Student: A phenylalanine on one of the target's helices catches my eye at this site. The target is an archaeal NAD(P)-binding domain-containing protein, and the design is an 87-residue minibinder.

Target sequence: MGTVNVLEACKKAESRPILLEASSREVYGEPLYLPVNEAHPKRPKSVYGLTKLCAERACLSYSDRSGLDRSVNHVIMRFSNVYGSERDLPERVIPKFMDKALRGEDITLYGGEQILDFTFIDDTVSGIVKLAFRCLEGDGSIFGEDFHFVTGRGVSVSELANMIVGLVGSRSKIIHGVANSFEVRKFVGDLTKSHKILGYEPKVSLEHGLRILRDRTVPAIIAR

Starting binder: DDDDDDDDDDRRRRRRKRRRKMMKAMAKMLRLHLEKTPEKVKVKIDEGDDDLTLDAEAADDNVLVFRFDLDDDDKVFVIVILFFGFL

Folding the sequences together gives this model.
């Protein structure tokens, strides 16, 4: 199901649904500055980022400012690296490092200088719920707007690996391999707008969120 | 004058309580969806004072629909969330 198909359904529905688009930090491409705010140029460098930006623009094309007879009210949400589910994809960096540390397997980093803004899943959920109720209860002033549900705190992949190994008390060693690329990805999001307008306030630090994830993961492994 | 203020305070208090319960229910359903559970989830919240209905349906893995049924005035508030390609 494509974004346009859902937009057409919303346009036709008598209930006048409000559409919340889950977009991504990847729409920004390579940041020109940090923290990245919503005014930052959107020049995606990946097919994924391009696809998400196209979905955002489709939402705008159906909005009231497009002069349509029957517009669709929408809000754009942009996320960074969401974590904290024990059912997360095993190839993602936090699940992968957590699993290796719990198994006592060494973690090899090729570079490890990448900076990422990790958001605990419960904080992501809190932000989305706050946005939803603002849409239901507000005067419509936020329709067409975009918001970041991020933390504003950057962590390197190397720092993350050390935090996880230390947290688990693992015998895992962190082995530094040769960097395969000189391109260093960095992202730290600006949450000033979401905080001011939606009351968004992430409450779970990375250290605390990793402890919660560890505590969720051990029982899930046993129950398999 | 003061009596009128007390009645308005009670109404505001009940509205905040219902709102909080609906927010918690939405959070629970949303969390289950984001955990990439393949199950379709329907949760209906009935409160003793008024029937407040929050209905959630995953139309597919990428589309989650919340329906807020607030009393019998035929008004249903609908929020559709698109998680297509969510990472």
């Amino acid at each position: 199901m494509g974004t346009v198909n859902v937009l057409e359904a919303c346009k036709k529905a008598e209930s006048r649904p409000i559409l919340l688009e889950a977009s991504s930090r990847e729409v920004y491409g390579e940041p020109l500055y940090l923290p990245v705010n919503e005014a930052h140029p959107k020049r995606p460098k990946s097919v994924y980022g391009l696809t998400k930006l196209c979905a955002e623009r489709a939402c705008l094309s159906y909005s009231d400012r497009s002069g349509l007879d029957r517009s669709v009210n929408h809000v754009i949400m942009r996320f960074s690296n969401v974590y904290g589910s024990e059912r997360d994809l095993p190839e993602r960096v936090i699940p992968k490092f957590m699993d290796k540390a719990l198994r006592g397997e060494d973690i090899t980093l090729y570079g490890g200088e990448q900076i990422l803004d990790f958001t605990f899943i419960d904080d992501t959920v809190s932000g989305i719920v706050k946005l939803a109720f603002r849409c239901l209860e507000g005067d419509g002033s936020i329709f067409g707007e975009d918001f970041h549900f991020v933390t504003g705190r950057g962590v390197s992949v190397s720092e993350l690996a050390n935090m996880i190994v230390g947290l688990v008390g693992s015998r895992s060693k962190i082995i530094h391999g040769v960097a395969n690329s000189f391109e260093v990805r960095k992202f730290v999001g600006d949450l000033t707008k979401s905080h001011k307008i939606l009351g968004y306030e992430p409450k779970v630090s990375l250290e605390h969120g990793l402890r919660i994830l560890r505590d969720r993961t051990v029982p899930a492994i046993i129950a398999r | 004058d003061d009596d009128d203020d007390d009645d308005d305070d009670d109404r505001r208090r009940r509205r905040r309580k219902r709102r909080r319960k609906m927010m918690k229910a939405m959070a629970k359903m949303l969390r289950l969806h984001l955990e990439k559970t393949p199950e379709k989830v329907k949760v209906k919240i009935d409160e003793g004072d008024d029937d407040l209905t929050l209905d959630a349906e995953a139309a597919d893995d990428n589309v989650l629909v919340f329906r807020f049924d607030l009393d019998d005035d035929d008004k249903v508030f609908v929020i559709v969330i698109l998680f297509f390609g969510f990472l």

Tutor: That is the target's Phe133. The binder's first helix lies against it and nearby Val129 and Val125, while the binder's fourth strand pairs with the target's strand from Ile18 to Ala22. Every structure and binding effect here is computed, not measured. Each trial mutates the parent, meaning the best design so far.

Student: Is M23Q with F86L predicted to improve or worsen binding?

Tutor: Neither; it looks neutral, so the parent stays. In the binder's helix, Gln23 rests on target Val129 and Phe133 as methionine did. In its tail, Leu86 gives up packing on target Phe79 but gains a backbone hydrogen bond to target Tyr48.

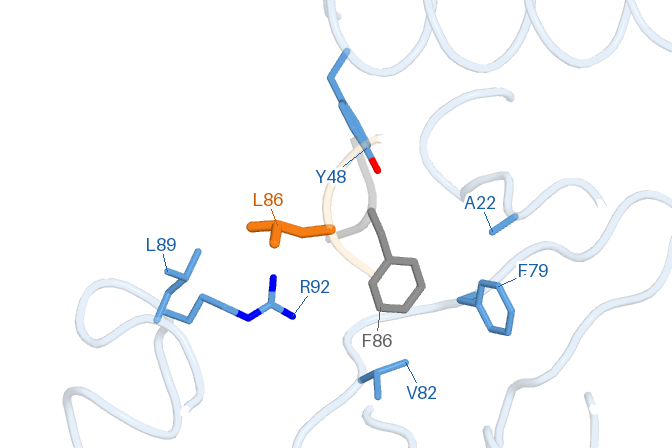
F86L near target Tyr48 and Phe79, with the old side chain gray, the new one orange and target residues blue. In every panel, a dashed line is a polar contact in that particular model; the text goes by what most predictions agree on, which may be fewer bonds.

Student: Sort I79S with G85F into a predicted bin: stronger binder, weaker binder or no change.

Tutor: Much weaker, and discarded. Ile79, on the pairing strand, nestled against target Leu20, Ala132 and Leu136; serine makes only backbone bonds, and the pose shifts. The tail's Phe85 trades a bond to target Tyr48 for packing on Phe79 and Val82. I suspect the lost hydrophobic anchor, though both mutations may contribute.

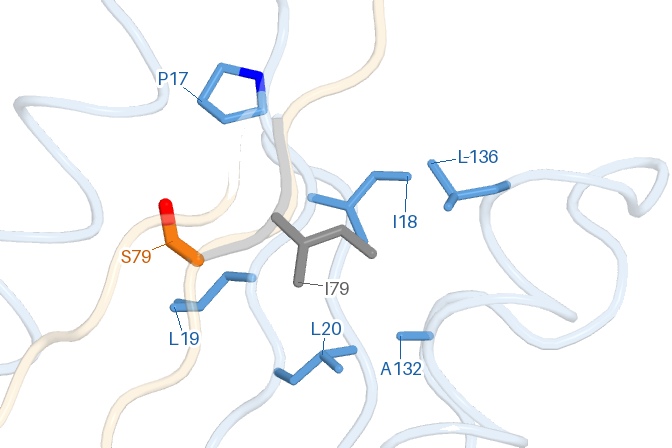
I79S among target Leu20, Ala132 and Leu136.

Student: Tell me if A27V with R31N compromises binding.

Tutor: Yes, predicted binding is compromised, so neither is kept. Both sit in the helix. Val27 gains contact with target Val125, but Asn31 loses arginine's salt bridge to target Asp122 and its packing on Ile121. Asparagine is uncharged and probably too short to substitute.

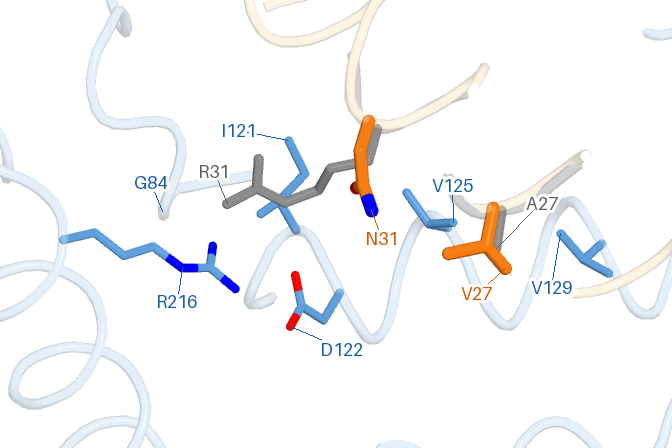
R31N and A27V near target Ile121, Asp122 and Val125.

Student: What is your best estimate for G48K with F84E: do they strengthen, weaken or preserve binding?

Tutor: They preserve it, by this estimate, and the parent stands. Loop position 48 has no lasting target contact either way. The tail's Phe84 bonded to target Lys52 through its backbone; glutamate only grazes that lysine, at no evident cost.

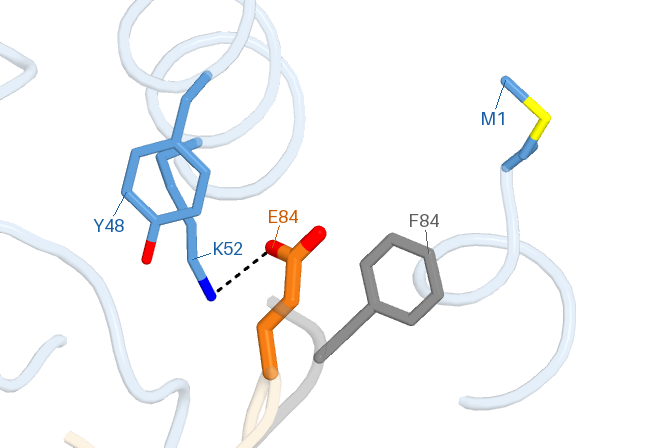
F84E near target Tyr48 and Lys52.

Student: Good or bad for binding: M23R with I79K?

Tutor: Very bad, in the prediction, and both are dropped. Arg23 retains methionine's contacts, but Lys79 abandons target Leu20, Ala132 and Leu136 for Ser15. Both polar replacements of Ile79 accompany large losses, suggesting that this patch needs a hydrophobic partner.

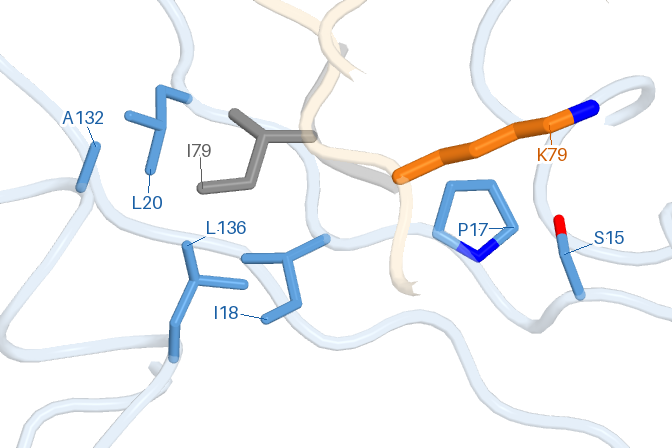
I79K with target Ser15, Leu20, Ala132 and Leu136.

Student: Would E35D with T37R improve or worsen binding?

Tutor: Improve it, the model says, and this becomes the parent. At the helix end, Glu35 formed a salt bridge with target Arg87. Asp35 instead hydrogen-bonds to target Ser85 and the backbone of Glu86, and its own backbone bonds to Arg87. The shorter acid may fit this loop better, despite Glu86's like charge. In the binder's adjoining loop, Thr37 brushed target Arg87, while Arg37 finds no stable partner here.

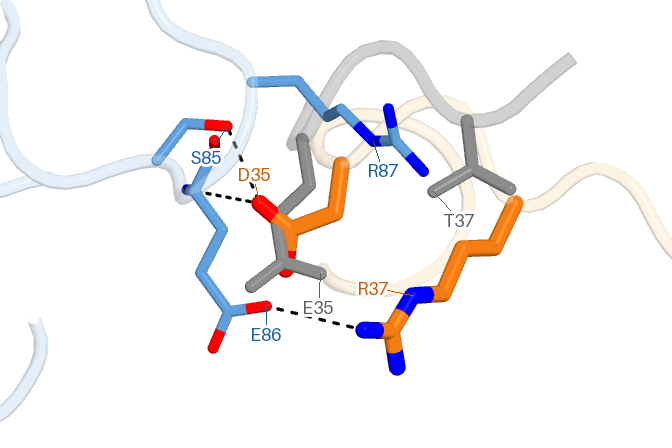
E35D and T37R beside target Ser85, Glu86 and Arg87.

Student: Which bin for D35S, V78Y, F83Y and L87Y together?

Tutor: Weaker binder, as computed, so none carries forward. Ser35 loses aspartate's hydrogen bonds, and Tyr83 loses packing on target Ala22 and Ile128. On the strand, Tyr78 keeps valine's contacts, while terminal Tyr87 newly engages target Tyr48 and Arg92. The losses plausibly outweigh that gain.

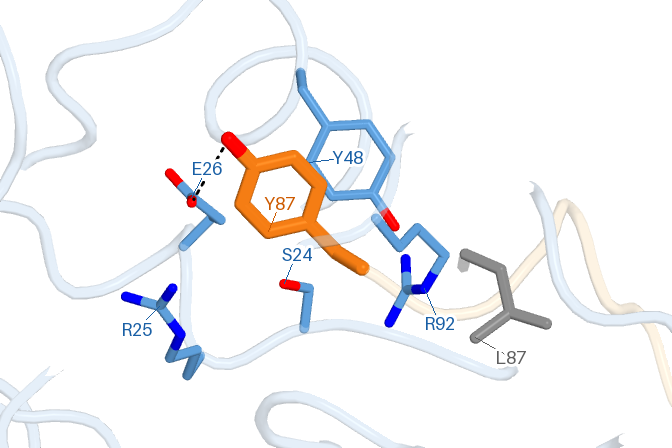
L87Y near target Tyr48 and Arg92, with the old binder laid onto the new pose.

Student: Do K36G and L87F compromise binding?

Tutor: They don't; they are predicted to strengthen it, giving a new parent. Loop residue Gly36 gives up lysine's packing on target Arg87, and Phe87, like leucine, only skims the target. Elsewhere, binder Arg31, Asp35 and Asp61 gain packing on target Val125, Glu86 and Arg87, respectively. Removing a positive charge beside that arginine may help, but the mutated residues' own contacts don't explain the gain.

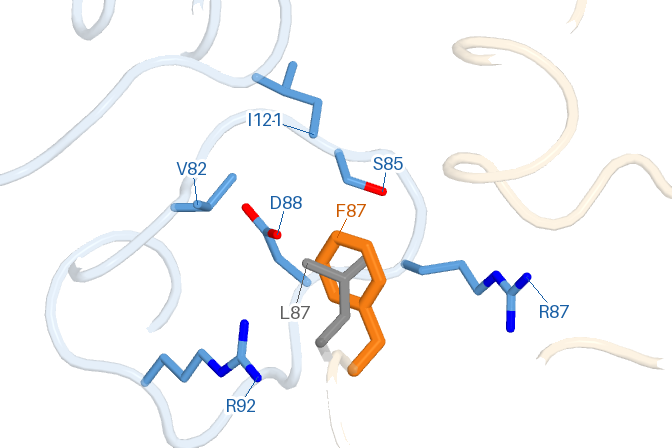
L87F near target Ser85, Arg87 and Arg92.

Student: Your best estimate for R31V with F87Q?

Tutor: They weaken binding, by this estimate, and are set aside. Val31 still touches target Val125 but loses Ile121, the Asp122 salt bridge and a bond to Gly84's backbone. Gln87 adds a backbone bond to target Arg92. As with asparagine, the inference is that position 31 benefits from arginine's reach and charge.

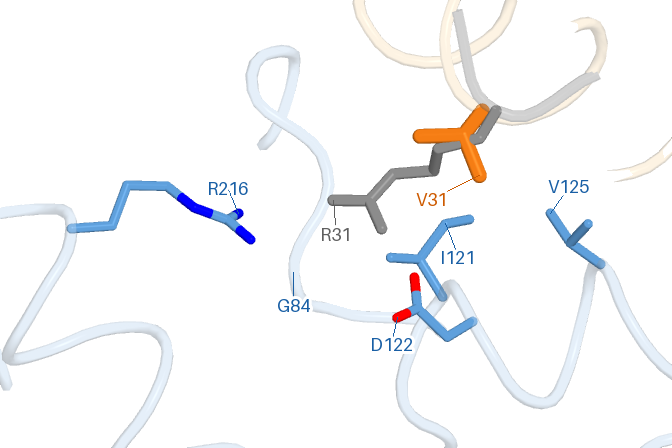
R31V facing target Ile121, Asp122 and Val125.

Student: Good or bad: M22L with N62D?

Tutor: Neither good nor bad in the model, so the parent holds. Leu22 covers target Phe133 from the helix as methionine did, one hydrophobe replacing another. Loop position 62 makes no steady contact before or after.

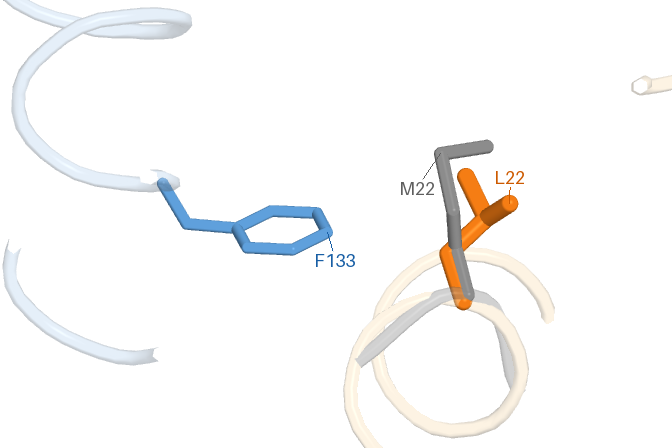
M22L against target Phe133.

Student: Do H33F, A59L, F77Q and L82N improve or worsen binding?

Tutor: They improve predicted binding, and all four enter the parent. On the pairing strand, Leu82 packed against target Thr3, Val6 and Leu19. Asn82 keeps the backbone pairing and hydrogen-bonds to target Thr3 and Glu21, polar groups that suit an amide. Gln77 still touches target Leu136, Phe33 loses histidine's backbone bond to target Arg87, and Leu59 stays clear of the interface. Binder Phe86 also gains target Ile121 and Thr124. Asn82 is a tempting explanation, but it isn't isolated.

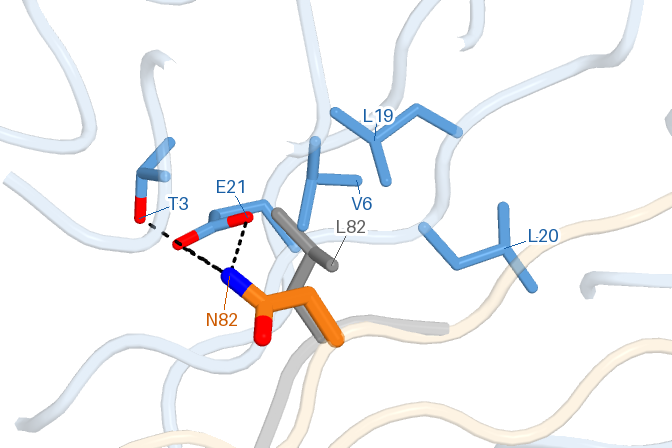
L82N with target Thr3, Val6, Leu19 and Glu21.

Student: Sort D60S with F84A for me.

Tutor: No predicted change, and no new parent. Position 60, on the binder's second strand, has no regular target partner. Ala84 keeps the bond to target Lys52, which as a backbone interaction needs no ring.

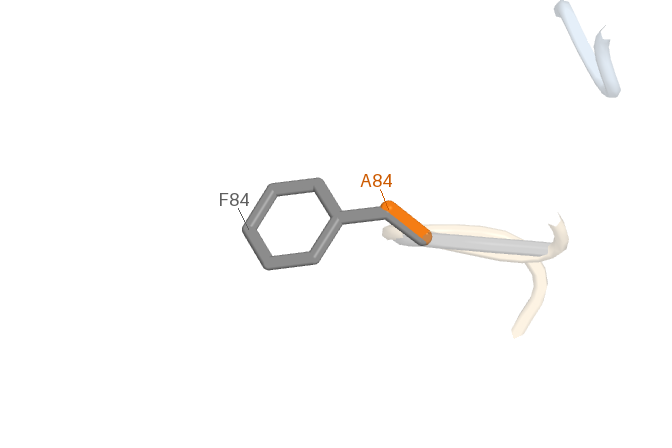
F84A, with no target residue close enough to draw.

Student: Tell me if F33D, L34I, G36W and F87Y compromise binding.

Tutor: Yes, severely in the prediction, so all are rejected. Ile34 keeps target Ile121 but loses leucine's backbone bond to Ser85. Asp33 has no lasting contact, Trp36 merely brushes target Arg87, and Tyr87 leaves target Ser85 and Arg87 for Leu89. The parent's salt bridge from Arg37 to target Glu86 also goes, as does binder Phe86's packing on Ile121 and Thr124. The helix end and tail seem to loosen together.

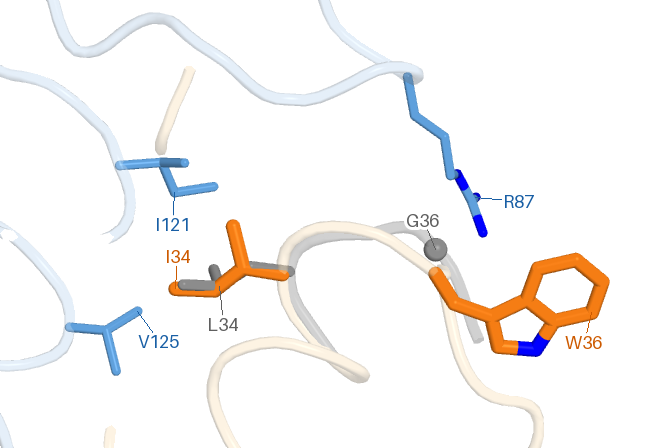
L34I and G36W near target Arg87, Ile121 and Val125.

Student: Would you estimate that L30P with Q77E strengthens, weakens or preserves binding?

Tutor: Weakens it greatly, by this estimate, so the parent remains. Leu30 lay on target Val125 and Ile128; proline contacts Val125 and Val129 as the pose shifts. Glu77 moves from target Leu136 to Ser15, Pro17 and Ile18, and binder Arg19 loses its salt bridge to target Glu137. Proline lacks the backbone NH that a helix uses, so distortion is a likely cause.

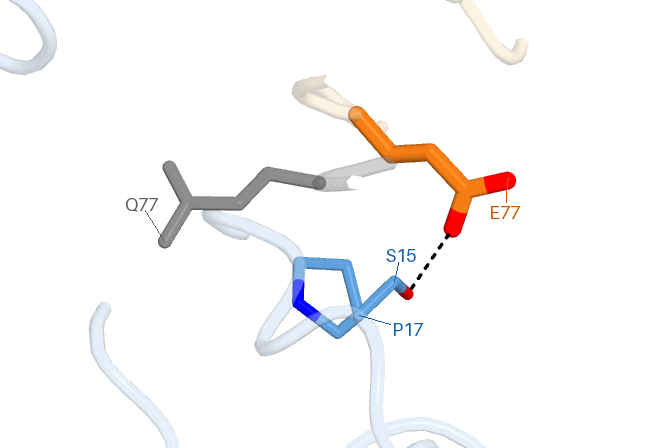
Q77E near target Ser15 and Pro17, with the old binder laid onto the new pose.

Student: Good or bad: M22V with V80S?

Tutor: Neither, as modelled, and they aren't adopted. Val22 still meets target Phe133. Ser80 sheds packing on target Cys10, Pro17 and Leu19 but keeps backbone bonds to Ile18 and Leu20, which may be what matters at this strand position.

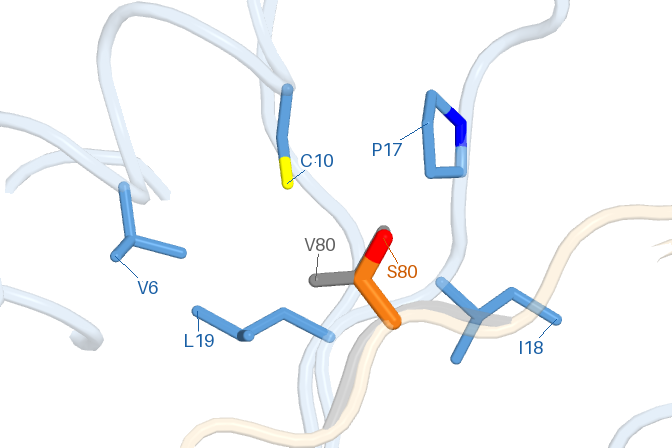
V80S near target Cys10, Pro17, Ile18 and Leu19.

Student: Does D6L with F84A improve or worsen binding?

Tutor: Neither; the prediction looks neutral, leaving the parent unchanged. Position 6, early in the helix, stays out of contact, and Ala84 again preserves the backbone bond to target Lys52.

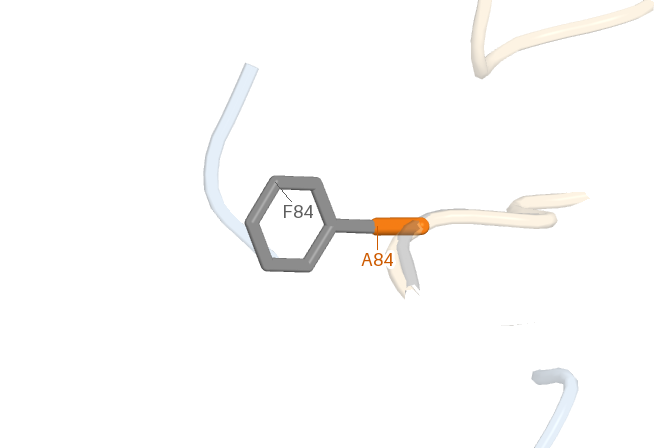
F84A, again without a target residue near enough to show.

Student: Which design is best overall?

Tutor: The one carrying H33F, E35D, K36G, T37R, A59L, F77Q, L82N and L87F. It is predicted to bind far better than the start, with a confidently modelled interface.

Final binder: DDDDDDDDDDRRRRRRKRRRKMMKAMAKMLRLFLDGRPEKVKVKIDEGDDDLTLDAEALDDNVLVFRFDLDDDDKVQVIVINFFGFF

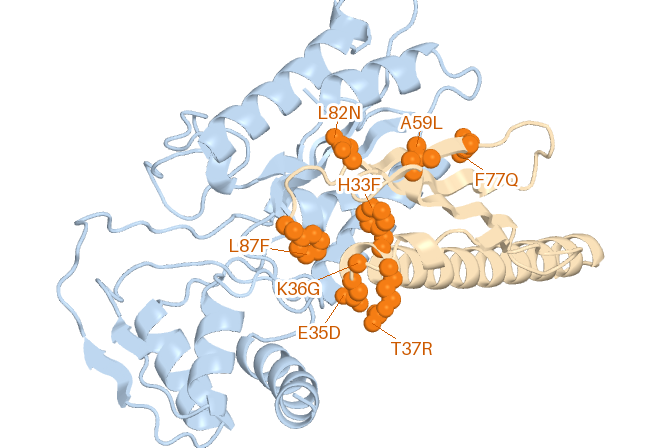
The final complex, target pale blue and binder pale orange, with side chains that differ from the start as orange spheres.

Student: So what does this target want from a binder?

Tutor: The predictions favor an intact helix laying hydrophobic side chains, such as Met26 and Leu30, along the target's Val125 to Phe133 face. Beside it, they favor a strand paired with target Ile18 to Ala22, with hydrophobic Ile79 against target Leu20, Ala132 and Leu136.

Around that core, the favored polar contacts are binder Arg31 with target Asp122, Asp35 with the Ser85 loop, and Asn82 with Thr3 and Glu21. Binder positions 22, 80 and 84 tolerate smaller side chains.

They argue against polar residues at 79, short uncharged ones at 31, proline within the helix, and wholesale changes at the helix end. Since the mutations came in groups, each single-position preference remains an inference.